The target was a sensory transduction regulator from Actinomycetes.

Target sequence: MTDLARLSAILDGLGVAWEPGAREGETVVTLPGEHKLRTVVSLHVGARALELRAFVIRNPDERHEDFYRFLLRRALRLPGLGYAVDAAGDVYVTARVPLGGLDEQTVDELLGGVLAACDEPFDDLLRIGFWTSIRREWAWRVSRGEPTTNLEAFRSELEAEDGAG

Starting binder: MKIDQKILKKELRKFLKILEEKSKKNPNMSLKEILYETIEEFSDLPKPYKKVLAKLYLEFEYGDANGIEEVIKYIEKLIKE

Predicted complex (target, then binder):
């Protein structure tokens, strides 16, 4: 059994849906989240390791120091996972896990950790790195009497900022 | 109120159709404007379903800078599952 076939069998045993990725040796798993609708996890079988990569959020508009400090503080709680920033400034979760150690428990814990790392901080990352733009859009739509359904996730916070007084 | 997955997928299929139609009819309209206008056609949905659409907006407008084709692919995967 190839390592790729073994990974697929593990995912099947866990009841986790997967599909082949665009690259040879790549498997893609999509995990639903509470803050992000879905987290797309790339699992690539290399020569000696399973290489994991999942997109978190794009390069922030503002407050880069606070934004990266937040991610670095969270990284202390990430067993075997790390945050990374690519050349465009986009944020990913990455990991390399030895192929010889893969089993259902290891993969289940890895996927749970990736989901938590991507999903749990998502709203906070928007509040740190994008809040000026979000607040500006909210205020503009409210001032024009336009619907704010698109910003429903932050409604109570945005309303509280408007009504502080 | 709970989300019924059959209803969610039905609404996402409608959402996708409207999104594609607006994109074709308005080639100069930004992804932000197309997403906003499409979401507002679903303003009568119960709050849990509107929250799903809001997550989609936040993810693609603020959290990810992808184009309309990537949004379409993403929604298609949600519908299939």
């Amino acid at each position: 059994m190839t390592d790729l076939a073994r990974l697929s069998a593990i995912l099947d045993g866990l009841g986790v849906a997967w599909e082949p990725g665009a690259r040879e040796g790549e498997t893609v798993v999509t995990l639903p989240g509470e803050h992000k609708l879905r987290t797309v996890v790339s699992l690539h079988v290399g020569a000696r390791a399973l290489e994991l990569r999942a997109f978190v959020i794009r390069n922030p508009d503002e407050r880069h120091e606070d934004f990266y400090r937040f991610l670095l503080r969270r990284a202390l709680r990430l067993p075997g996972l790390g945050y990374a920033v690519d050349a465009a400034g986009d944020v990913y979760v990455t990991a390399r896990v030895p192929l010889g150690g893969l089993d259902e428990q290891t993969v289940d814990e890895l996927l749970g950790g990736v989901l938590a790392a991507c999903d749990e901080p998502f709203d906070d990352l928007l509040r740190i790195g994008f809040w000026t733009s979000i607040r500006r859009e909210w205020a503009w739509r409210v001032s024009r009497g336009e619907p704010t359904t698109n910003l429903e996730a932050f409604r109570s916070e945005l309303e509280a900022e408007d009504g502080a007084g | 109120m709970k989300i019924d997955q059959k209803i969610l997928k039905k609404e996402l299929r409608k959402f996708l159709k409207i999104l594609e139609e607006k994109s074709k009819k308005n080639p100069n309209m930004s992804l932000k404007e197309i997403l906003y206008e499409t979401i507002e056609e679903f303003s009568d949905l119960p709050k849990p379903y509107k929250k799903v659409l809001a997550k989609l907006y936040l993810e693609f407008e603020y959290g990810d800078a992808n184009g309309i084709e990537e949004v379409i692919k993403y929604i298609e995967k949600l519908i299939k599952e």

Every structure and every judgment of binding here came from computation rather than measurement.

## Variant 1: E40D

Binder Glu40, in helix 2, lay against the target's Pro147 and hydrogen-bonded to Thr149. Shortening it to aspartate was predicted to be neutral, and the starting binder remained the working design. Asp40 kept only the Pro147 contact, suggesting that the hydrogen bond was dispensable.

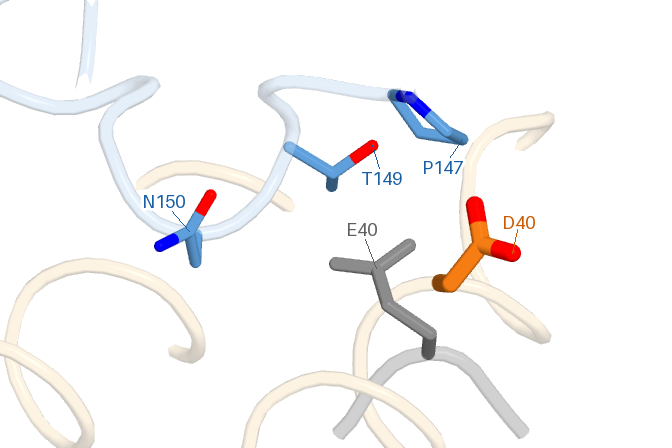
E40D, with the old side chain gray, the new one orange, and target Pro147, Thr149 and Asn150 blue. Throughout, dashed lines are the polar contacts of just the one model drawn; the description keeps to bonds found in a majority of the models.

## Variant 2: E40K

The same glutamate, beside target Pro147 and Thr149, became lysine. Predicted binding improved, and this became the working design. Lys40 touched only Pro147, but binder Lys32 now reached target Glu137, and binder Glu33 formed a salt bridge with target Arg141. Since aspartate had also lost Thr149, the gain probably came from the charge reversal or an accompanying shift of helix 2.

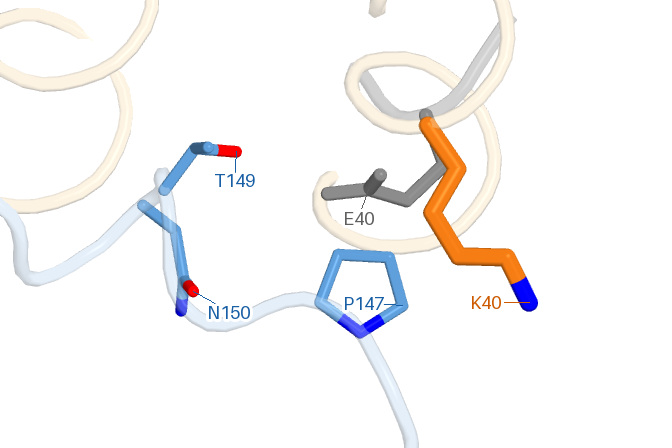
E40K near target Pro147, Thr149 and Asn150.

## Variant 3: K32D and K55V

Binder Lys32 rested on target Glu137, while Lys55, in helix 3, touched target Leu37 and hydrogen-bonded to the Glu34 backbone. Replacing them with aspartate and valine was predicted to be damaging, and neither mutation was kept. Val55 met target His35, Lys36 and Leu37, but Asp32 had no lasting partner, and the salt bridge to target Arg141 disappeared. Glu137 may have repelled the aspartate, although the mutations were not tested separately.

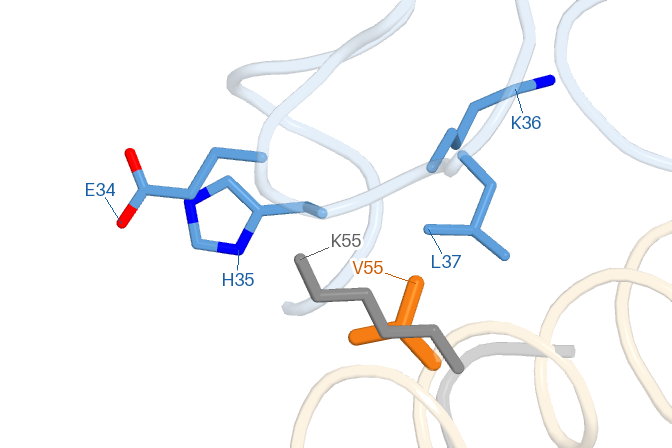
K55V beside target Glu34, His35, Lys36 and Leu37.

## Variant 4: L35F

Binder Leu35, in helix 2, made no persistent contact with the target. With phenylalanine there, predicted binding was reduced, so leucine stayed. Phe35 did not engage the target either, and the contacts left the loss unexplained.

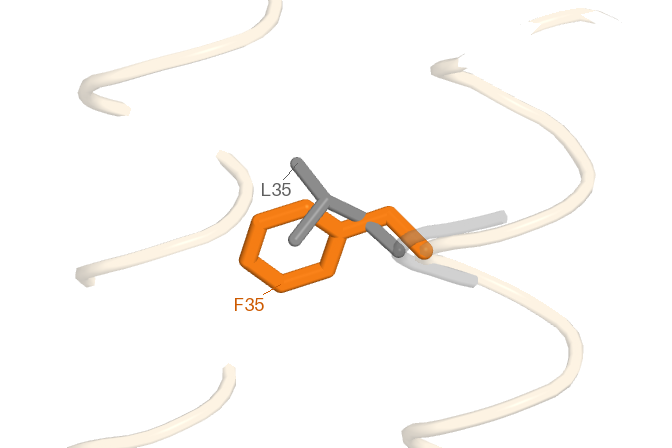
L35F, with no target residue near enough to draw.

## Variant 5: A54S and Y62K

In binder helix 3, Ala54 touched target Asn150. Binder Tyr62 nestled against target Phe130, Ser133 and Ile134, hydrogen-bonding to Glu137 and, through its backbone, to Arg58. Substituting serine and lysine was predicted to be severely deleterious, and both were dropped. The binder could no longer be placed reliably. Exchanging a ring for a charge on a largely nonpolar patch was a plausible cause, though serine may have contributed.

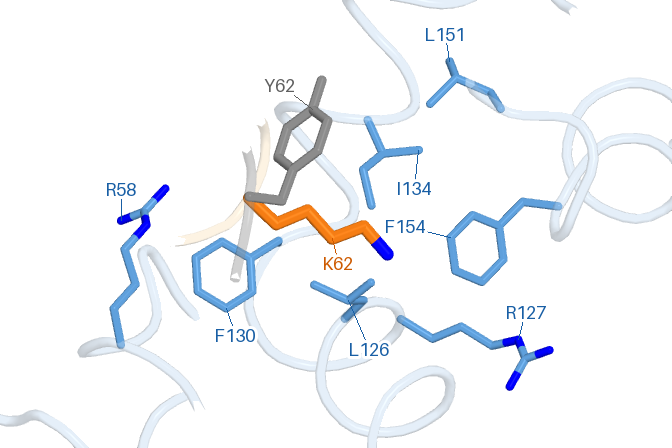
Y62K superimposed on the earlier pose, near target Arg58, Phe130 and Ile134.

## Variant 6: Y57H and G63E

Binder Tyr57 hydrogen-bonded to target Glu137 and touched Asn150, while Gly63, ending helix 3, shared a backbone hydrogen bond with target Arg58. Histidine and glutamate in their places sharply reduced predicted binding and were discarded. No dependable model of the complex emerged. Histidine may have been too short to reach Glu137, or glutamate may have obstructed the close approach that glycine allowed.

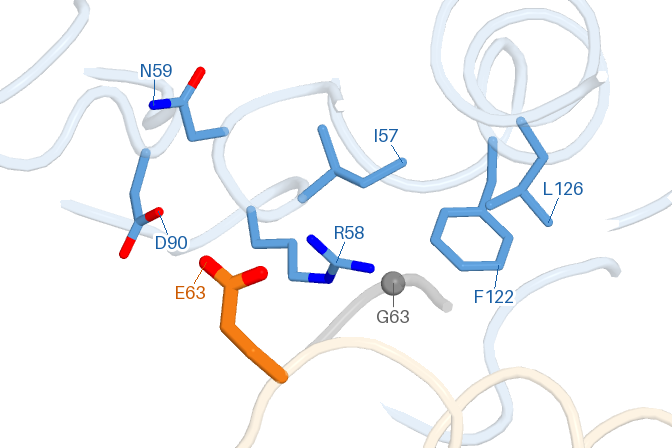
G63E overlaid on the earlier pose, near target Ile57, Arg58 and Asp90.

## Variant 7: L58K

Binder Leu58, in helix 3, sat against target Leu126 and Phe154. Lysine was predicted to be highly damaging and was not retained. It kept those contacts and added others, including a salt bridge to target Asp123 and a hydrogen bond to the His35 backbone. These probably could not repay the cost of stripping water from a charge among hydrophobic residues.

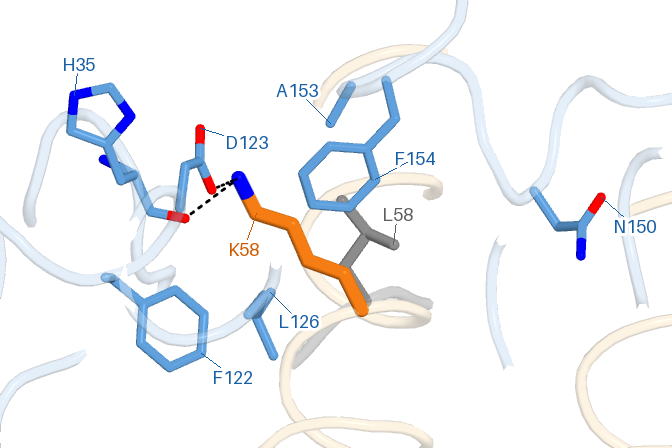
L58K among target His35, Asp123, Leu126 and Phe154.

## Variant 8: Y36D

Binder Tyr36, in helix 2, leaned on target Arg141 and Asn150 and hydrogen-bonded to the Pro147 backbone. Predicted binding was greatly reduced with aspartate, so tyrosine remained. The binder's position became uncertain, presumably because so short a side chain could supply neither the ring's surface nor the hydroxyl's reach.

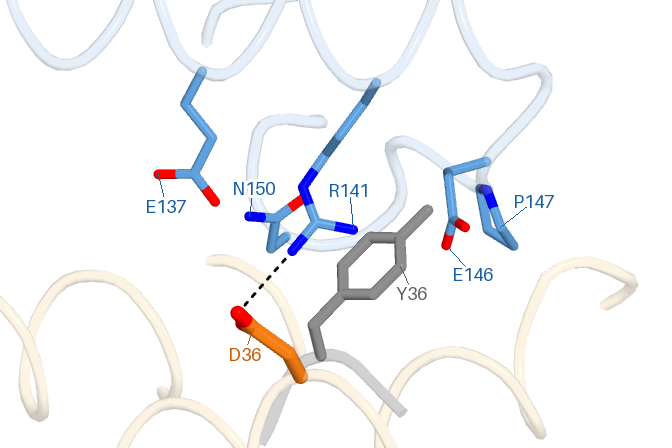
Y36D near target Arg141, Pro147 and Asn150.

## Variant 9: K55F and A65K

Binder Lys55, which contacted target Glu34 and Leu37, became phenylalanine, and Ala65, a loop residue grazing target Arg58, became lysine. The pair was predicted to be advantageous and entered the working design. The new ring met target His35, Asp123 and Ala153, and Lys65 lay along Arg58. Binder Ile39 and Ser43 also gained contact with target Thr149, although the Glu33 salt bridge was lost. Broader packing probably helped, but neither mutation could be credited alone.

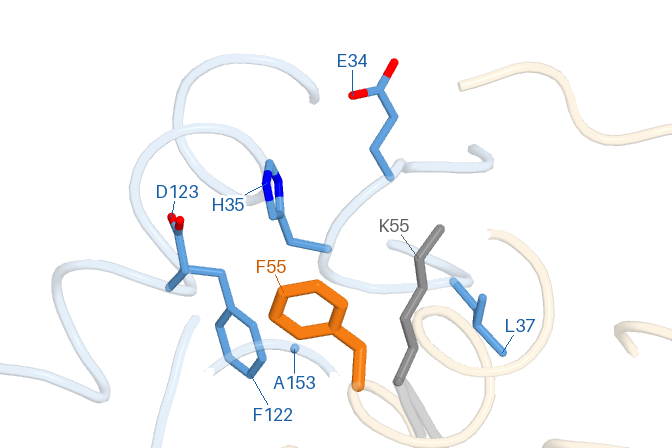
K55F among target His35, Leu37, Asp123 and Ala153.

## Variant 10: S43E and L78I

Binder Ser43, in a loop, hydrogen-bonded to target Thr149, and Leu78, in helix 4, touched target Leu37 and Arg38. Glutamate and isoleucine were predicted to be tolerated, without a gain, so the working design stood. Glu43 preserved the hydrogen bond and Ile78 the packing, which likely explained the similar outcome.

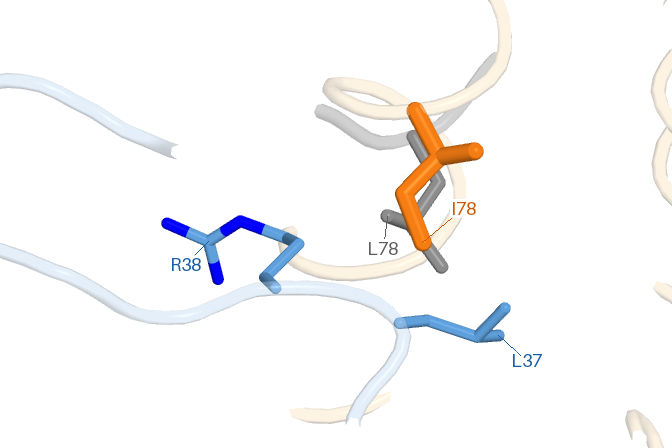
L78I beside target Leu37 and Arg38.

## Variant 11: I39S and K65E

Binder Ile39, in helix 2, rested against target Thr149 and Asn150, and binder Lys65 against target Arg58. Changing them to serine and glutamate was predicted to be strongly deleterious, and neither was carried forward. No trustworthy binding arrangement was found. Lost nonpolar packing at position 39, or an added negative charge near target Asp90, could have been responsible.

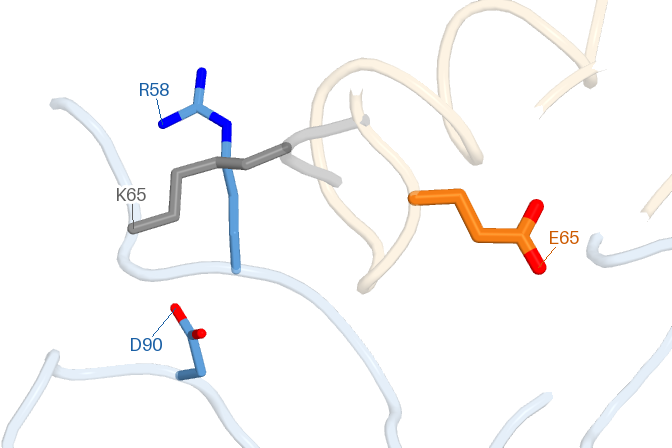
K65E placed on the earlier pose, near target Arg58 and Asp90.

## Variant 12: L58Q

Binder Leu58 now contacted target Ile134 as well as Leu126 and Phe154. Glutamine greatly reduced predicted binding, and leucine was again retained. The complex could not be modelled with confidence. Together with L58K, this suggested that the pocket disfavored polar groups even when uncharged.

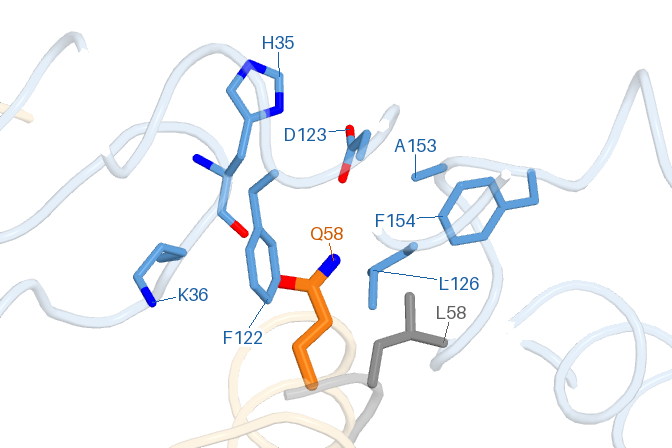
L58Q near target Phe122, Leu126 and Phe154.

## Variant 13: E61V

Binder Glu61, in helix 3, only brushed target Arg58. Valine was predicted to be beneficial and joined the working design. Val61 had no stable target contact, but binder Lys32 gained a salt bridge to target Glu137, and binder Lys77 a hydrogen bond to target Thr30. The effect seemed indirect, perhaps arising from the removal of a negative charge.

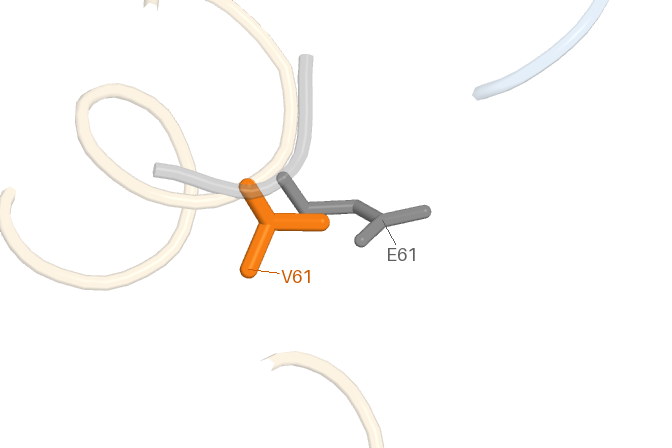
E61V, with no target residue close enough to show.

## Variant 14: Y36E and F42L

Binder Tyr36, against target Arg141, Pro147 and Asn150, became glutamate, while Phe42, which skimmed target Thr149 from the same helix, became leucine. The combination was predicted to be very damaging and was set aside. Glu36 formed a salt bridge with Arg141 but approached the like charge of target Glu137 and lost the Pro147 hydrogen bond. Y36D pointed to the missing tyrosine as the likelier cause, without excluding F42L.

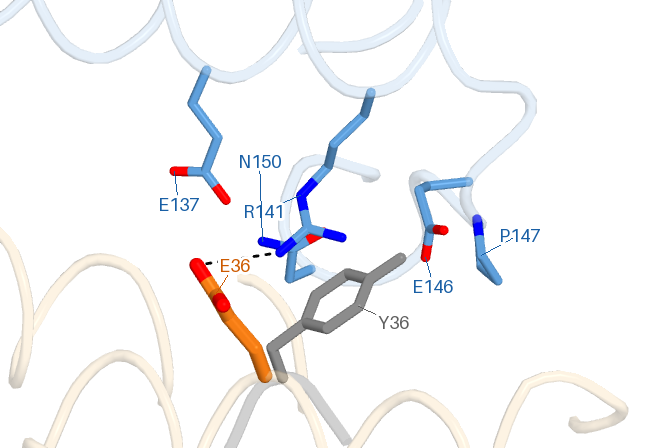
Y36E near target Glu137, Arg141 and Pro147.

## Variant 15: K47H

Binder Lys47, early in helix 3, touched target Glu152. With histidine, predicted binding was essentially unchanged, and the mutation was not adopted. His47 hydrogen-bonded to Glu152, which also formed a salt bridge with binder Lys50. Loss of the bond between binder Lys77 and target Thr30 may have offset these additions.

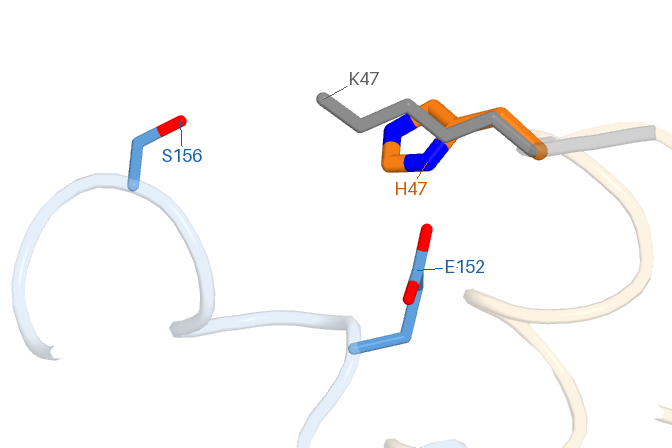
K47H beside target Glu152 and Ser156.

## Variant 16: A54Y and L58F

Binder Ala54 fitted against target Leu151, Glu152 and Ala153, a helical turn from Leu58 in its pocket of target Leu126, Ile134 and Phe154. Enlarging them to tyrosine and phenylalanine steeply reduced predicted binding, and neither was kept. Tyr54 met target Thr149 and Asn150, and Phe58 met target Leu126, Leu151 and Phe154, but binder Ile39 and Lys40 lost their contacts. The combined bulk may have pried helix 2 from the target.

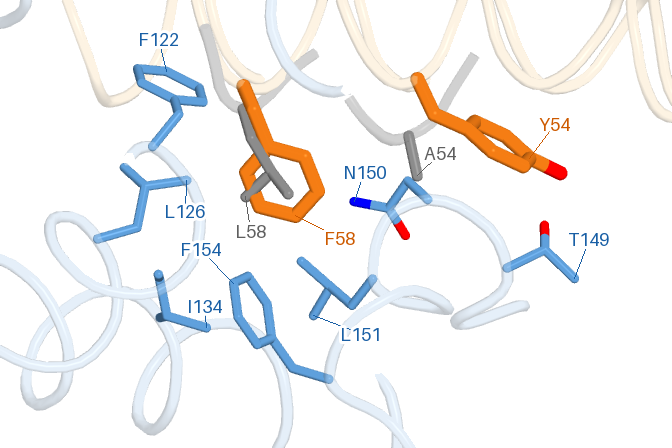
A54Y and L58F among target Leu126, Thr149, Asn150 and Phe154.

## The resulting design

The best design carried E40K, K55F, E61V and A65K. Its interface was modelled with confidence, and its predicted binding was greatly improved over the start.

Final binder: MKIDQKILKKELRKFLKILEEKSKKNPNMSLKEILYETIKEFSDLPKPYKKVLAFLYLEFVYGDKNGIEEVIKYIEKLIKE

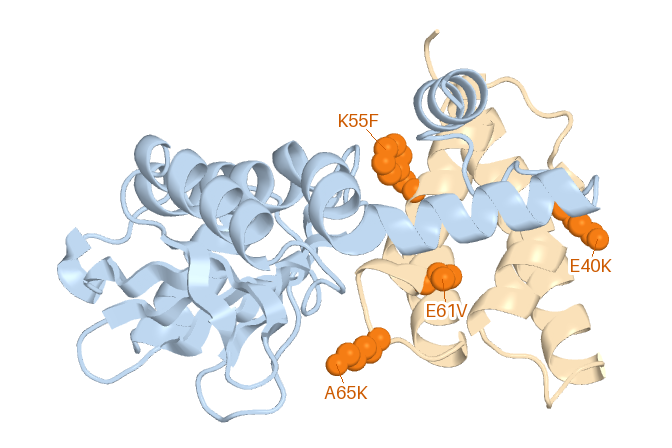
The final complex, with the target pale blue, the binder pale orange and side chains that differ from the start as orange spheres.

The predictions favored a hydrophobic and aromatic center on binder helices 2 and 3. The clearest preferences were tyrosine at 36, reaching the backbone of target Pro147, and leucine at 58, filling the pocket at target Leu126 and Phe154. Paired mutations gave less certain support for tyrosines at binder positions 57 and 62, both bonded to target Glu137, for small residues at 54 and 63, and for Ile39, Phe55 and Lys65 on the binder.

At the binder's edges, lysine at 40 and valine at 61 were preferred to glutamate, while positions 43, 47 and 78 tolerated substitutions that preserved their partners. The predictions argued against acidic residues at 36, polar or charged residues at 58, phenylalanine at 35, and added bulk at 54 and 58 together. A new salt bridge was no substitute for a well-fitted ring or aliphatic side chain at the center of this modelled interface.